# Mutating an antibody Fv against a PadR family regulator

The binder covers a largely helical surface on a PadR family transcriptional regulator from Actinomycetes. The patch mixes arginines with tyrosines, leucines, a proline and small residues that leave the backbone accessible.

Target sequence: MGDAAWPSEWLRGVLGPAVLSILSEREAYGYLIAQRLEQGGLGHVKGGTLYPLLARYESAGLLESSWQEGDGGPGRKFFTITEAGAAELSGLRERWAAFSHRAGALINPEEAMR

Starting Fv: VH: EVQLVQSGAEVKKPGSSVKVSCKASGYTFTSYIIHWVRQAPGQGLEWIGEIYSGTGAAKYNQKFKDRATLTVDKSTSTAYMELSSLRSEDTAVYYCARTEFFDLDPVMDVWGQGTLVTVSS VL: DIQMTQSPSSVSASVGDRVTITCKASQSISDNLAWYQQKPGKSPKLLIYKAGTLQSGVPSRFSDSGSGTDFTLTISSLQPEDFATYFCQQEYDTPATFGGGTKVEIK

Backbone model:
């Protein structure tokens, strides 16, 4: 429970693709995205990390957002992956598979020999 | 070596346009955002907008959205900023700067040398 | 837009002095703040980002502190090459916004 999350340097390489992947399944607001990241085992991601990433991806045309009125509460900003975002994610998935396989073999050579 | 090299100084008349180039080298151009920032004489820094070289999508400071156009040419690794309907208050040094798109700590780590644009009659 | 208010606008100091510059954001930006140094006729140079991370090659006499809305840049022992203008910049949202600058001058 109080164990350290993953090294932050490892998370830096995966959060972008992970967020794109989450949004490729359906639109979501930031809290739901953070919940999905935590449920996926990447730990708690602070809003100070997540929201600048979302803003950057929207500015780059990979995401778009819309404002949805709250039902009795404040409205929320929802994010949707674009066609350009989906194309980027597809490429990232292939590169990640190759990278993680090669890195795993280097870090755990005994596992690779098995 | 990572470099952003900008085009030379320009003198323009009010009402005209200027197009400033920013040629990148030493890194993967399509993995970075290019920002444009200006500094009027004796003044602070003002963000004009940004363009992601990977998609060519641009976002503008609302102040400039009707006059500024950001573009990239992937084949030459060059970003462009065009500012139209120039006025004397547009006299400034115009900088390009990069941030890595997938970095969780985006930072303008490399800046061009600046391009002085002088608007006078 | 997130407004960045920087103070003081200038400071007169001697070599060896401790110099402190503050930057306030109009809303919480967590730790998403960068500091730049600019010498006359030159482009800005990144010093510190993510509220505490020194850029490679920046001397350890530069440090910052803060989170949320209030941030401070400290030069622990001012050197001749540190006479310059310093800017803060928020990295939280677009448009990117900068503080008005602090000119550090020789007394």
């Amino acid at each position: 429970m109080g164990d350290a999350a993953w090294p932050s340097e490892w998370l830096r390489g995966v959060l972008g693709p992970a967020v794109l992947s989450i949004l490729s399944e359906r639109e979501a607001y930031g809290y739901l995205i953070a919940q999905r990241l935590e449920q996926g085992g990447l730990g708690h991601v602070k809003g100070g990390t997540l929201y600048p990433l979302l803003a950057r991806y929207e500015s780059a045309g990979l995401l778009e957002s819309s404002w949805q009125e709250g039902d009795g509460g404040p409205g929320r900003k929802f994010f949707t992956i674009t066609e350009a975002g989906a194309a980027e994610l597809s490429g990232l998935r292939e590169r990640w598979a190759a990278f993680s396989h090669r890195a795993g073999a280097l870090i755990n050579p005994e596992e690779a020999m098995r | 070596e990572v470099q952003l090299v900008q085009s030379g100084a320009e003198v323009k008349k009010p009402g005209s346009s200027v197009k400033v180039s920013c040629k990148a080298s030493g890194y993967t151009f399509t993995s970075y955002i290019i920002h444009w920032v200006r500094q009027a004489p004796g003044q602070g820094l003002e963000w004009i907008g940004e363009i992601y070289s990977g998609t060519g999508a641009a976002k503008y400071n609302q102040k400039f959205k009707d006059r500024a156009t950001l573009t990239v040419d992937k084949s030459t690794s060059t970003a462009y900023m065009e500012l139209s309907s120039l006025r004397s208050e547009d006299t400034a040094v115009y900088y390009c700067a990069r941030t890595e798109f997938f970095d969780l700590d985006p930072v303008m780590d490399v800046w061009g040398q600046g391009t002085l644009v002088t608007v006078s009659s | 837009d997130i407004q960045m208010t920087q103070s003081p606008s200038s400071v007169s100091a001697s070599v060896g002095d401790r110099v402190t510059i503050t930057c306030k954001a109009s809303q919480s930006i967590s730790d998403n703040l960068a500091w730049y140094q600019q010498k006359p006729g030159k482009s800005p140079k990144l010093l510190i980002y993510k509220a505490g991370t020194l850029q490679s090659g920046v001397p350890s006499r530069f440090s910052d502190s803060g989170s949320g809305t209030d941030f401070t840049l400290t030069i622990s022992s001012l050197q001749p090459e540190d006479f310059a203008t310093y800017f803060c910049q928020q990295e939280y949202d677009t448009p990117a916004t900068f503080g008005g600058g602090t000119k550090v001058e020789i007394k």

Every structure and binding outcome here is a computational prediction, and none comes from an assay. Binder residues carry H: for the heavy chain or L: for the light chain, numbered sequentially along each chain, while target residues have no prefix. Each mutant is made from and compared with the template, the best design so far.

At the start, CDR-H3 lies across the target's R12, R56 and Y57, CDR-H2 sits by S59 and A60, and the light chain meets G48 and P52.

## L:Y92→S

L:Y92→S is predicted to make the binder less potent than the template. The CDR-L3 tyrosine rests against target P52, whereas the serine mutant cannot be placed reliably on the target. Losing the ring's broad surface is a plausible cause, though there are no new contacts to confirm it.

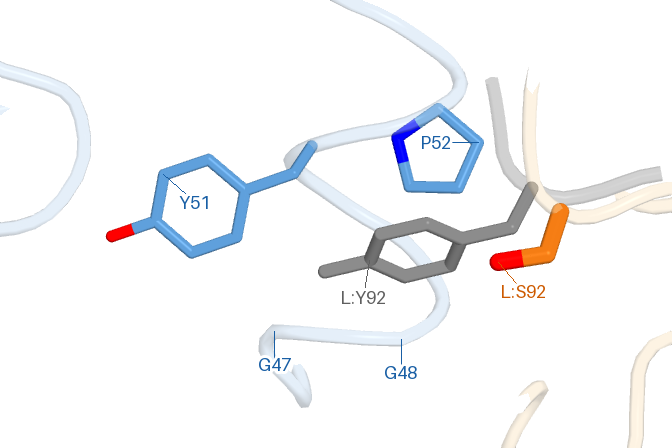
L:Y92→S near target G48, Y51 and P52, with the old side chain gray, the new one orange and target residues blue. Only one of the repeated predictions is pictured each time, with dashes for its possible hydrogen bonds; the discussion ignores those that don't recur across predictions.

## L:Y92→I

Summary for L:Y92→I: a predicted setback. Again the model settles on no dependable binding position. Isoleucine is nonpolar but branched, so hydrophobicity alone seems unable to replace a flat ring against P52.

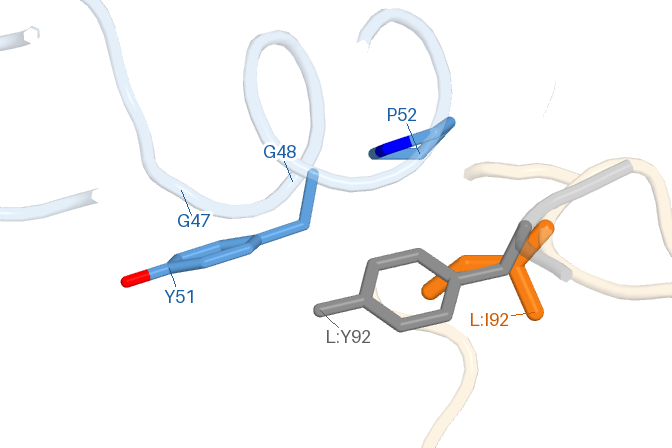
L:Y92→I beside target G48, Y51 and P52.

## H:F101→D

H:F101→D is worth a look because it is expected to impair binding. This CDR-H3 phenylalanine contacts R56, Y57, A60 and L62, and makes a backbone hydrogen bond to R56. The mutant's placement is uncertain, but a charge probably pays to shed water among these largely nonpolar neighbours.

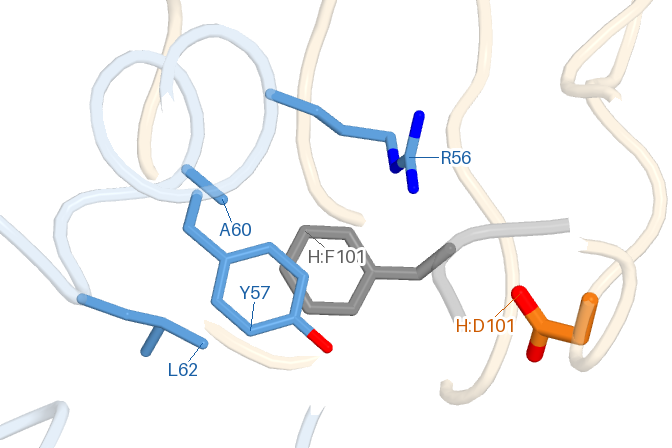
H:F101→D laid onto the template's pose, with target R56, Y57, A60 and L62.

## H:F101→V

Next is H:F101→V. Predicted call: greatly enhances binding. Valine keeps the backbone bond to R56 and the contact with Y57, but gives up packing against R56, A60 and L62. Neighbouring H:F102 now reaches L62, while H:K59 leaves S59. A compact side chain may let the loop settle more comfortably than the ring does. This mutant becomes the template.

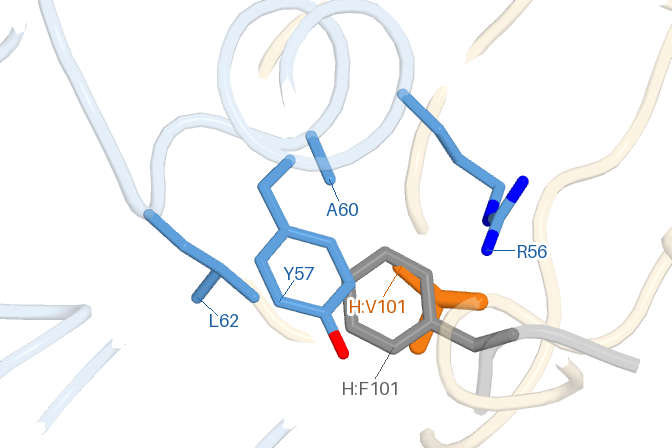
H:F101→V among target R56, Y57, A60 and L62.

## L:Y92→L

With L:Y92→L, modelled binding weakens. Leucine still meets P52, and H:K59 regains S59, so the contacts alone do not explain the loss. Taken with serine and isoleucine, the result suggests a preference for tyrosine's ring or hydroxyl.

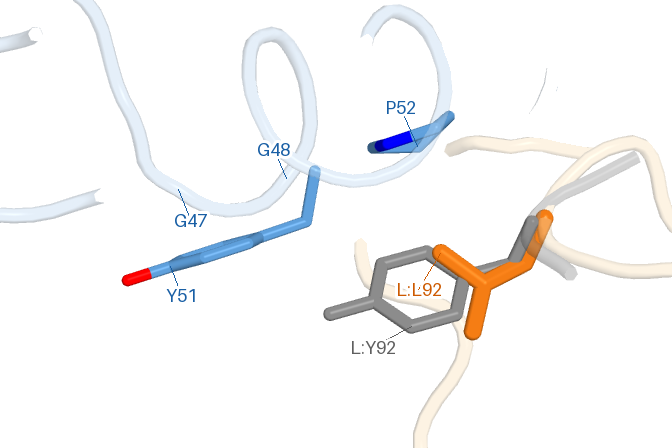
L:Y92→L beside target G48, Y51 and P52.

## L:N32→Y

L:N32→Y is predicted to leave the binder far less potent than the template. The CDR-L1 asparagine hydrogen-bonds to the backbone of G48, while tyrosine instead leans on T49 and P52. Glycine allows a close approach to its backbone, which a short amide probably exploits better than a bulky ring.

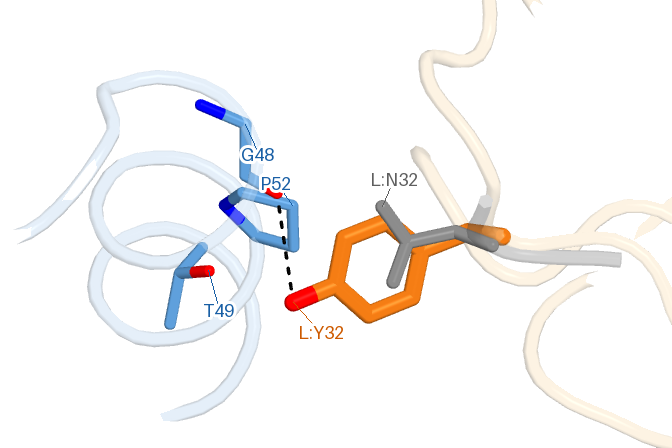
L:N32→Y with target G48, T49 and P52.

## H:S53→P

Summary for H:S53→P: a neutral change in the prediction. Neither residue at this CDR-H2 position holds a lasting contact with the target. H:V101 loses its contact with Y57 at no evident cost. The template keeps serine.

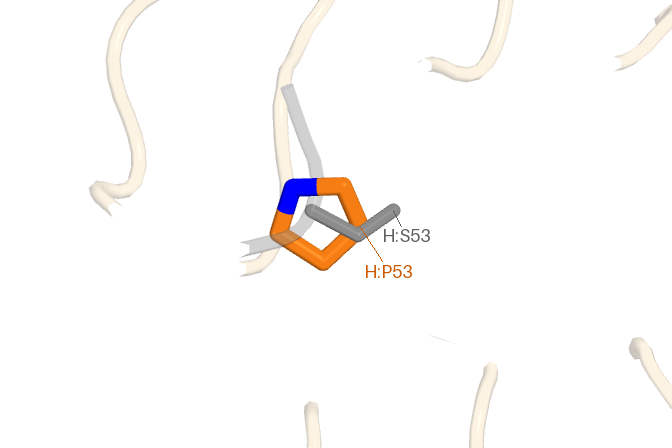
H:S53→P, with no target residue close enough to be drawn.

## H:P106→A

H:P106→A is worth a look because it is expected to improve binding. Proline in CDR-H3 sits against R56, whereas alanine only grazes it, so added contact does not account for the gain. Removing the ring frees the backbone and restores an amide hydrogen, which may help the loop fit. The mutation is carried forward.

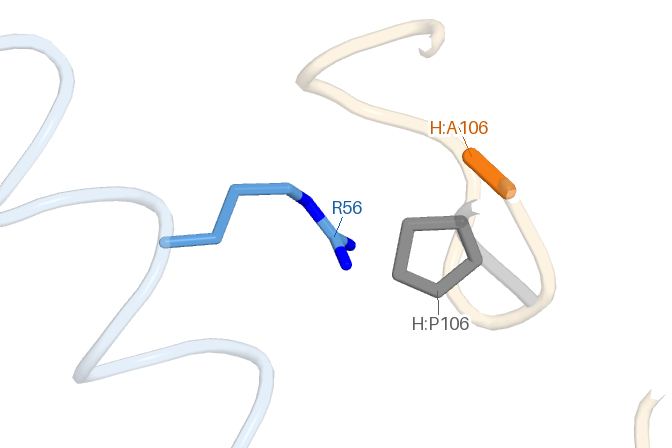
H:P106→A beside target R56.

## L:T94→S

Next is L:T94→S. Predicted call: reduces binding. The CDR-L3 threonine brushes S59, and serine makes no consistent contact. H:A106 gains a backbone hydrogen bond to R56, yet the mutant still falls behind. These small shifts leave the loss unexplained.

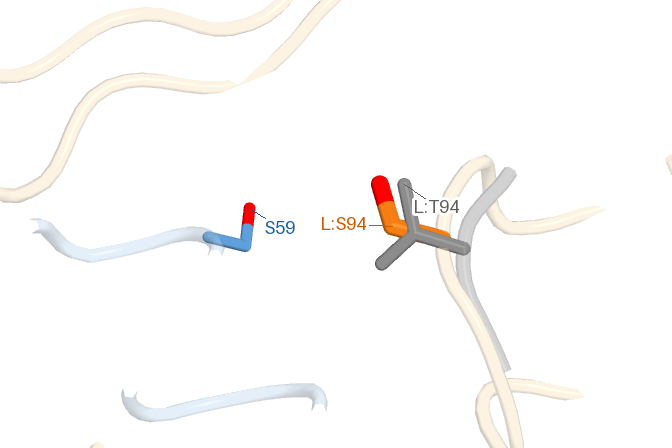
L:T94→S near target S59.

## H:D103→S

With H:D103→S, computed binding improves. Both residues make the same backbone hydrogen bond from CDR-H3 to R56, so the contacts offer no direct reason. Although R12 and R56 are nearby, the aspartate forms no salt bridge, and a neutral serine may cost less to take out of water. The mutation joins the template.

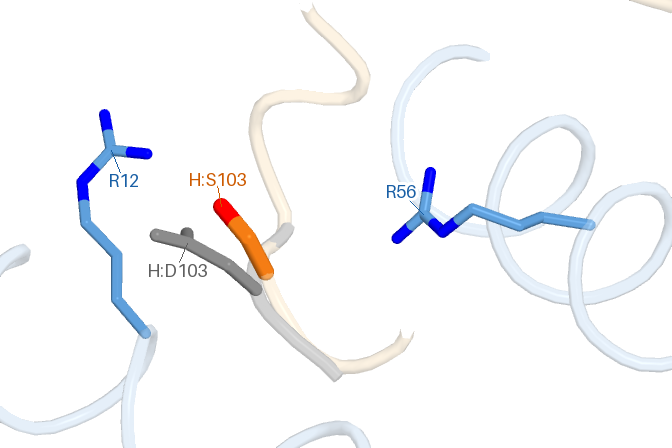
H:D103→S with target R12 and R56.

## H:T99→D

H:T99→D is expected to render the binder less potent than the template. Threonine in CDR-H3 only skims R56, while aspartate forms a salt bridge with it. R56 also gains a salt bridge with L:E91 and a backbone hydrogen bond with H:E100, but loses its bond to H:S103 and its contact with H:A106. L:Y92 trades Y51 for G48. The new charge pairs seem to draw the arginine out of a more favorable arrangement.

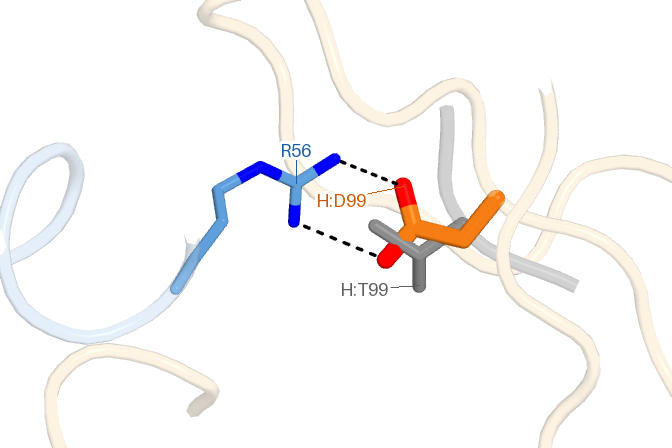
H:T99→D beside target R56.

## L:N32→L

Summary for L:N32→L: a large predicted setback. Leucine touches P52, but its side chain cannot make the hydrogen bond to G48. Elsewhere, H:F102 loses E88, H:A106 loses R56 and L:Y92 loses Y51. Since leucine is close to asparagine in size, the polar amide appears to matter, perhaps by keeping the wider interface aligned.

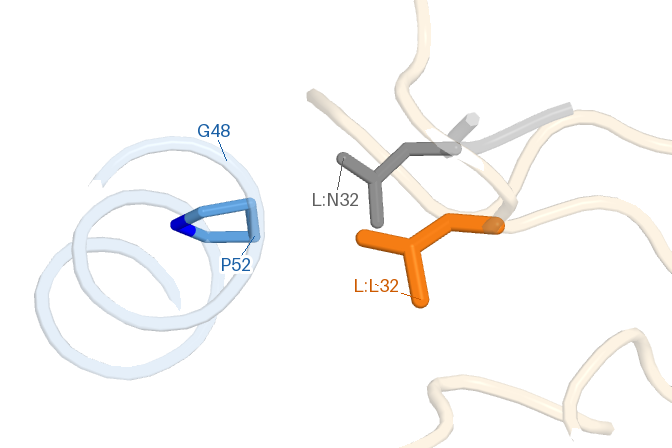
L:N32→L with target G48 and P52.

## H:V101→I

H:V101→I is worth a look because it hardly moves predicted binding. Isoleucine keeps the R56 backbone bond and the Y57 contact, and adds packing against R56 and L62. Meanwhile H:A106 loses R56, and H:K59 loses the S59 contact it has in this template. The gains and losses may cancel, and valine stays.

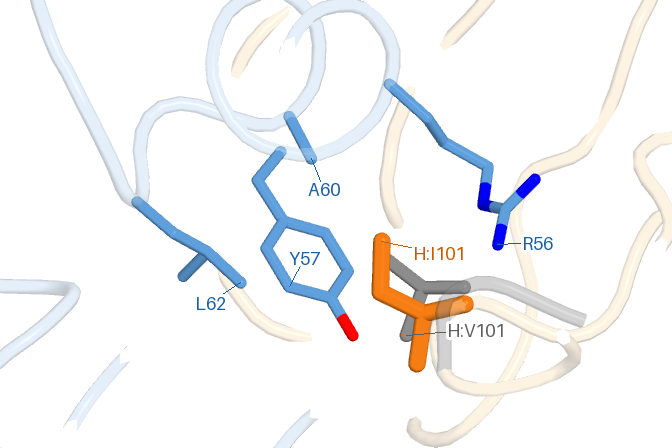
H:V101→I among target R56, Y57, A60 and L62.

## L:N32→Y on the current template

L:N32→Y returns, now alongside H:A106 and H:S103. Predicted call: reduces binding. Tyrosine again lies against T49 and P52, and this time also hydrogen-bonds to the T49 backbone. That bond apparently does not make up for the one asparagine forms with G48.

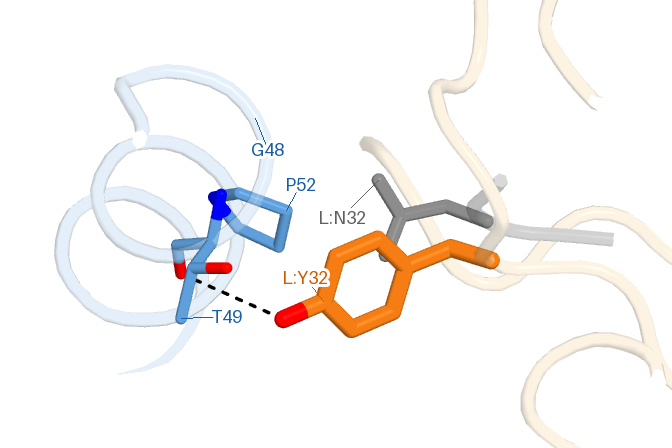
L:N32→Y beside target G48, T49 and P52.

## H:L104→I

With H:L104→I, modelled binding holds steady. Both isomers reach from CDR-H3 to R12 and L15, and isoleucine exchanges L53 for T49. The site seems to accept either nonpolar shape. The template keeps leucine.

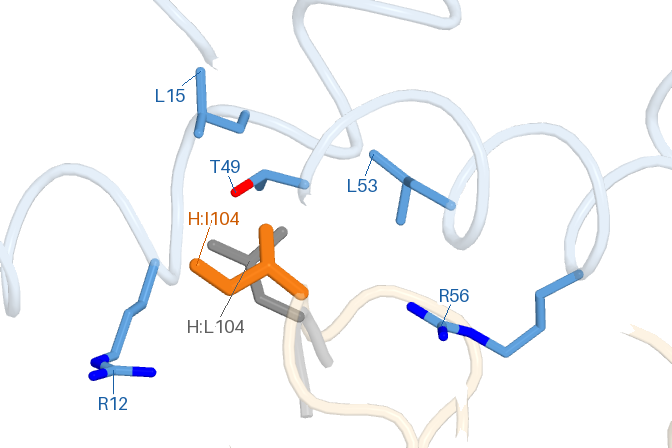
H:L104→I among target R12, L15, T49 and L53.

## H:F102→L

H:F102→L is predicted to leave the binder about as potent as the template. The CDR-H3 phenylalanine spans Y57, L62, E88 and L92. Leucine retains only Y57 and L92, and H:V101 slips off Y57. Nonpolar cover of Y57 and L92 may be enough here, but the mutation is not carried forward.

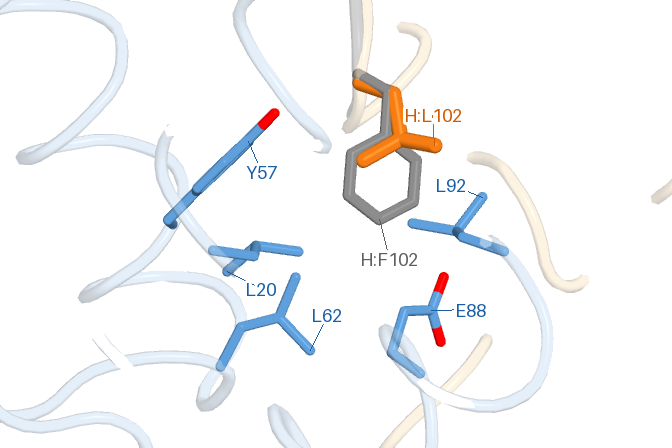
H:F102→L among target Y57, L62, E88 and L92.

## L:T94→A

Summary for L:T94→A: computed to be neutral. Alanine drops the glancing contact with S59, just as serine does, so that contact is unlikely to explain the serine setback. Threonine stays.

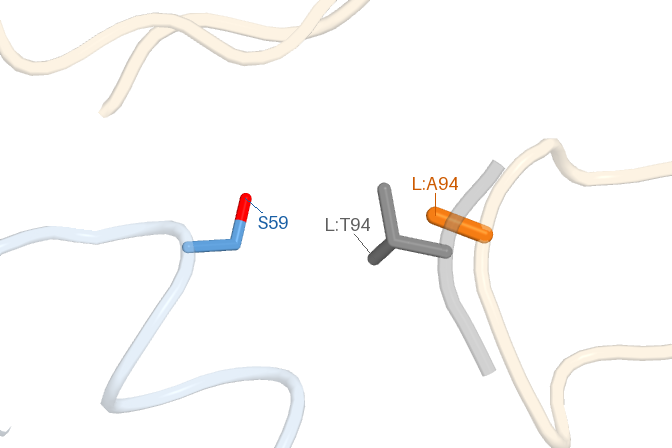
L:T94→A near target S59.

## The final template: H:F101→V, H:D103→S and H:P106→A

The best design carries these CDR-H3 mutations and is predicted to bind far better than the start. Its interface is modelled with moderate confidence.

Final Fv: VH: EVQLVQSGAEVKKPGSSVKVSCKASGYTFTSYIIHWVRQAPGQGLEWIGEIYSGTGAAKYNQKFKDRATLTVDKSTSTAYMELSSLRSEDTAVYYCARTEVFSLDAVMDVWGQGTLVTVSS VL: DIQMTQSPSSVSASVGDRVTITCKASQSISDNLAWYQQKPGKSPKLLIYKAGTLQSGVPSRFSDSGSGTDFTLTISSLQPEDFATYFCQQEYDTPATFGGGTKVEIK

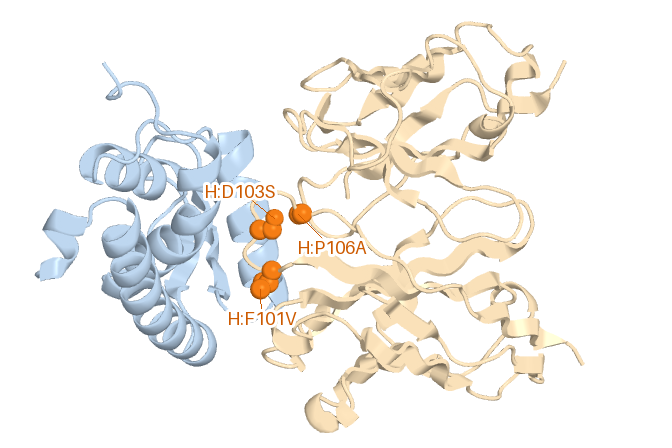
The whole final complex, with the target pale blue, the binder pale orange and the side chains that differ from the start as orange spheres.

## What this target wants from a binder

The predictions favor a CDR-H3 that holds R56 through backbone hydrogen bonds at H:101 and H:103, with compact, uncharged side chains around it. That means valine or isoleucine at H:101, serine at H:103 and alanine at H:106. Aspartate fares worse than the neutral alternatives at H:99, H:101 and H:103, even where it forms a salt bridge, so a nearby arginine is not reason enough to add an acid.

The adjoining nonpolar sites look more tolerant. Phenylalanine or leucine at H:102 covers Y57 and L92, and leucine or isoleucine at H:104 covers R12 and L15. The final model also pairs H:D105 with R12, sets H:I33 against R56 and spreads CDR-H2 over S59, A60 and E88, though no mutant replaces the binder residues involved.

On the light chain, the predictions favor asparagine at L:32, bonded to the G48 backbone, and tyrosine at L:92, against Y51 and P52. They argue against a bulky or nonpolar replacement for that asparagine, a small or aliphatic one for that tyrosine, and serine at L:94. Across this surface, predicted binding seems to depend more on how well each side chain fits than on how much of the target it touches.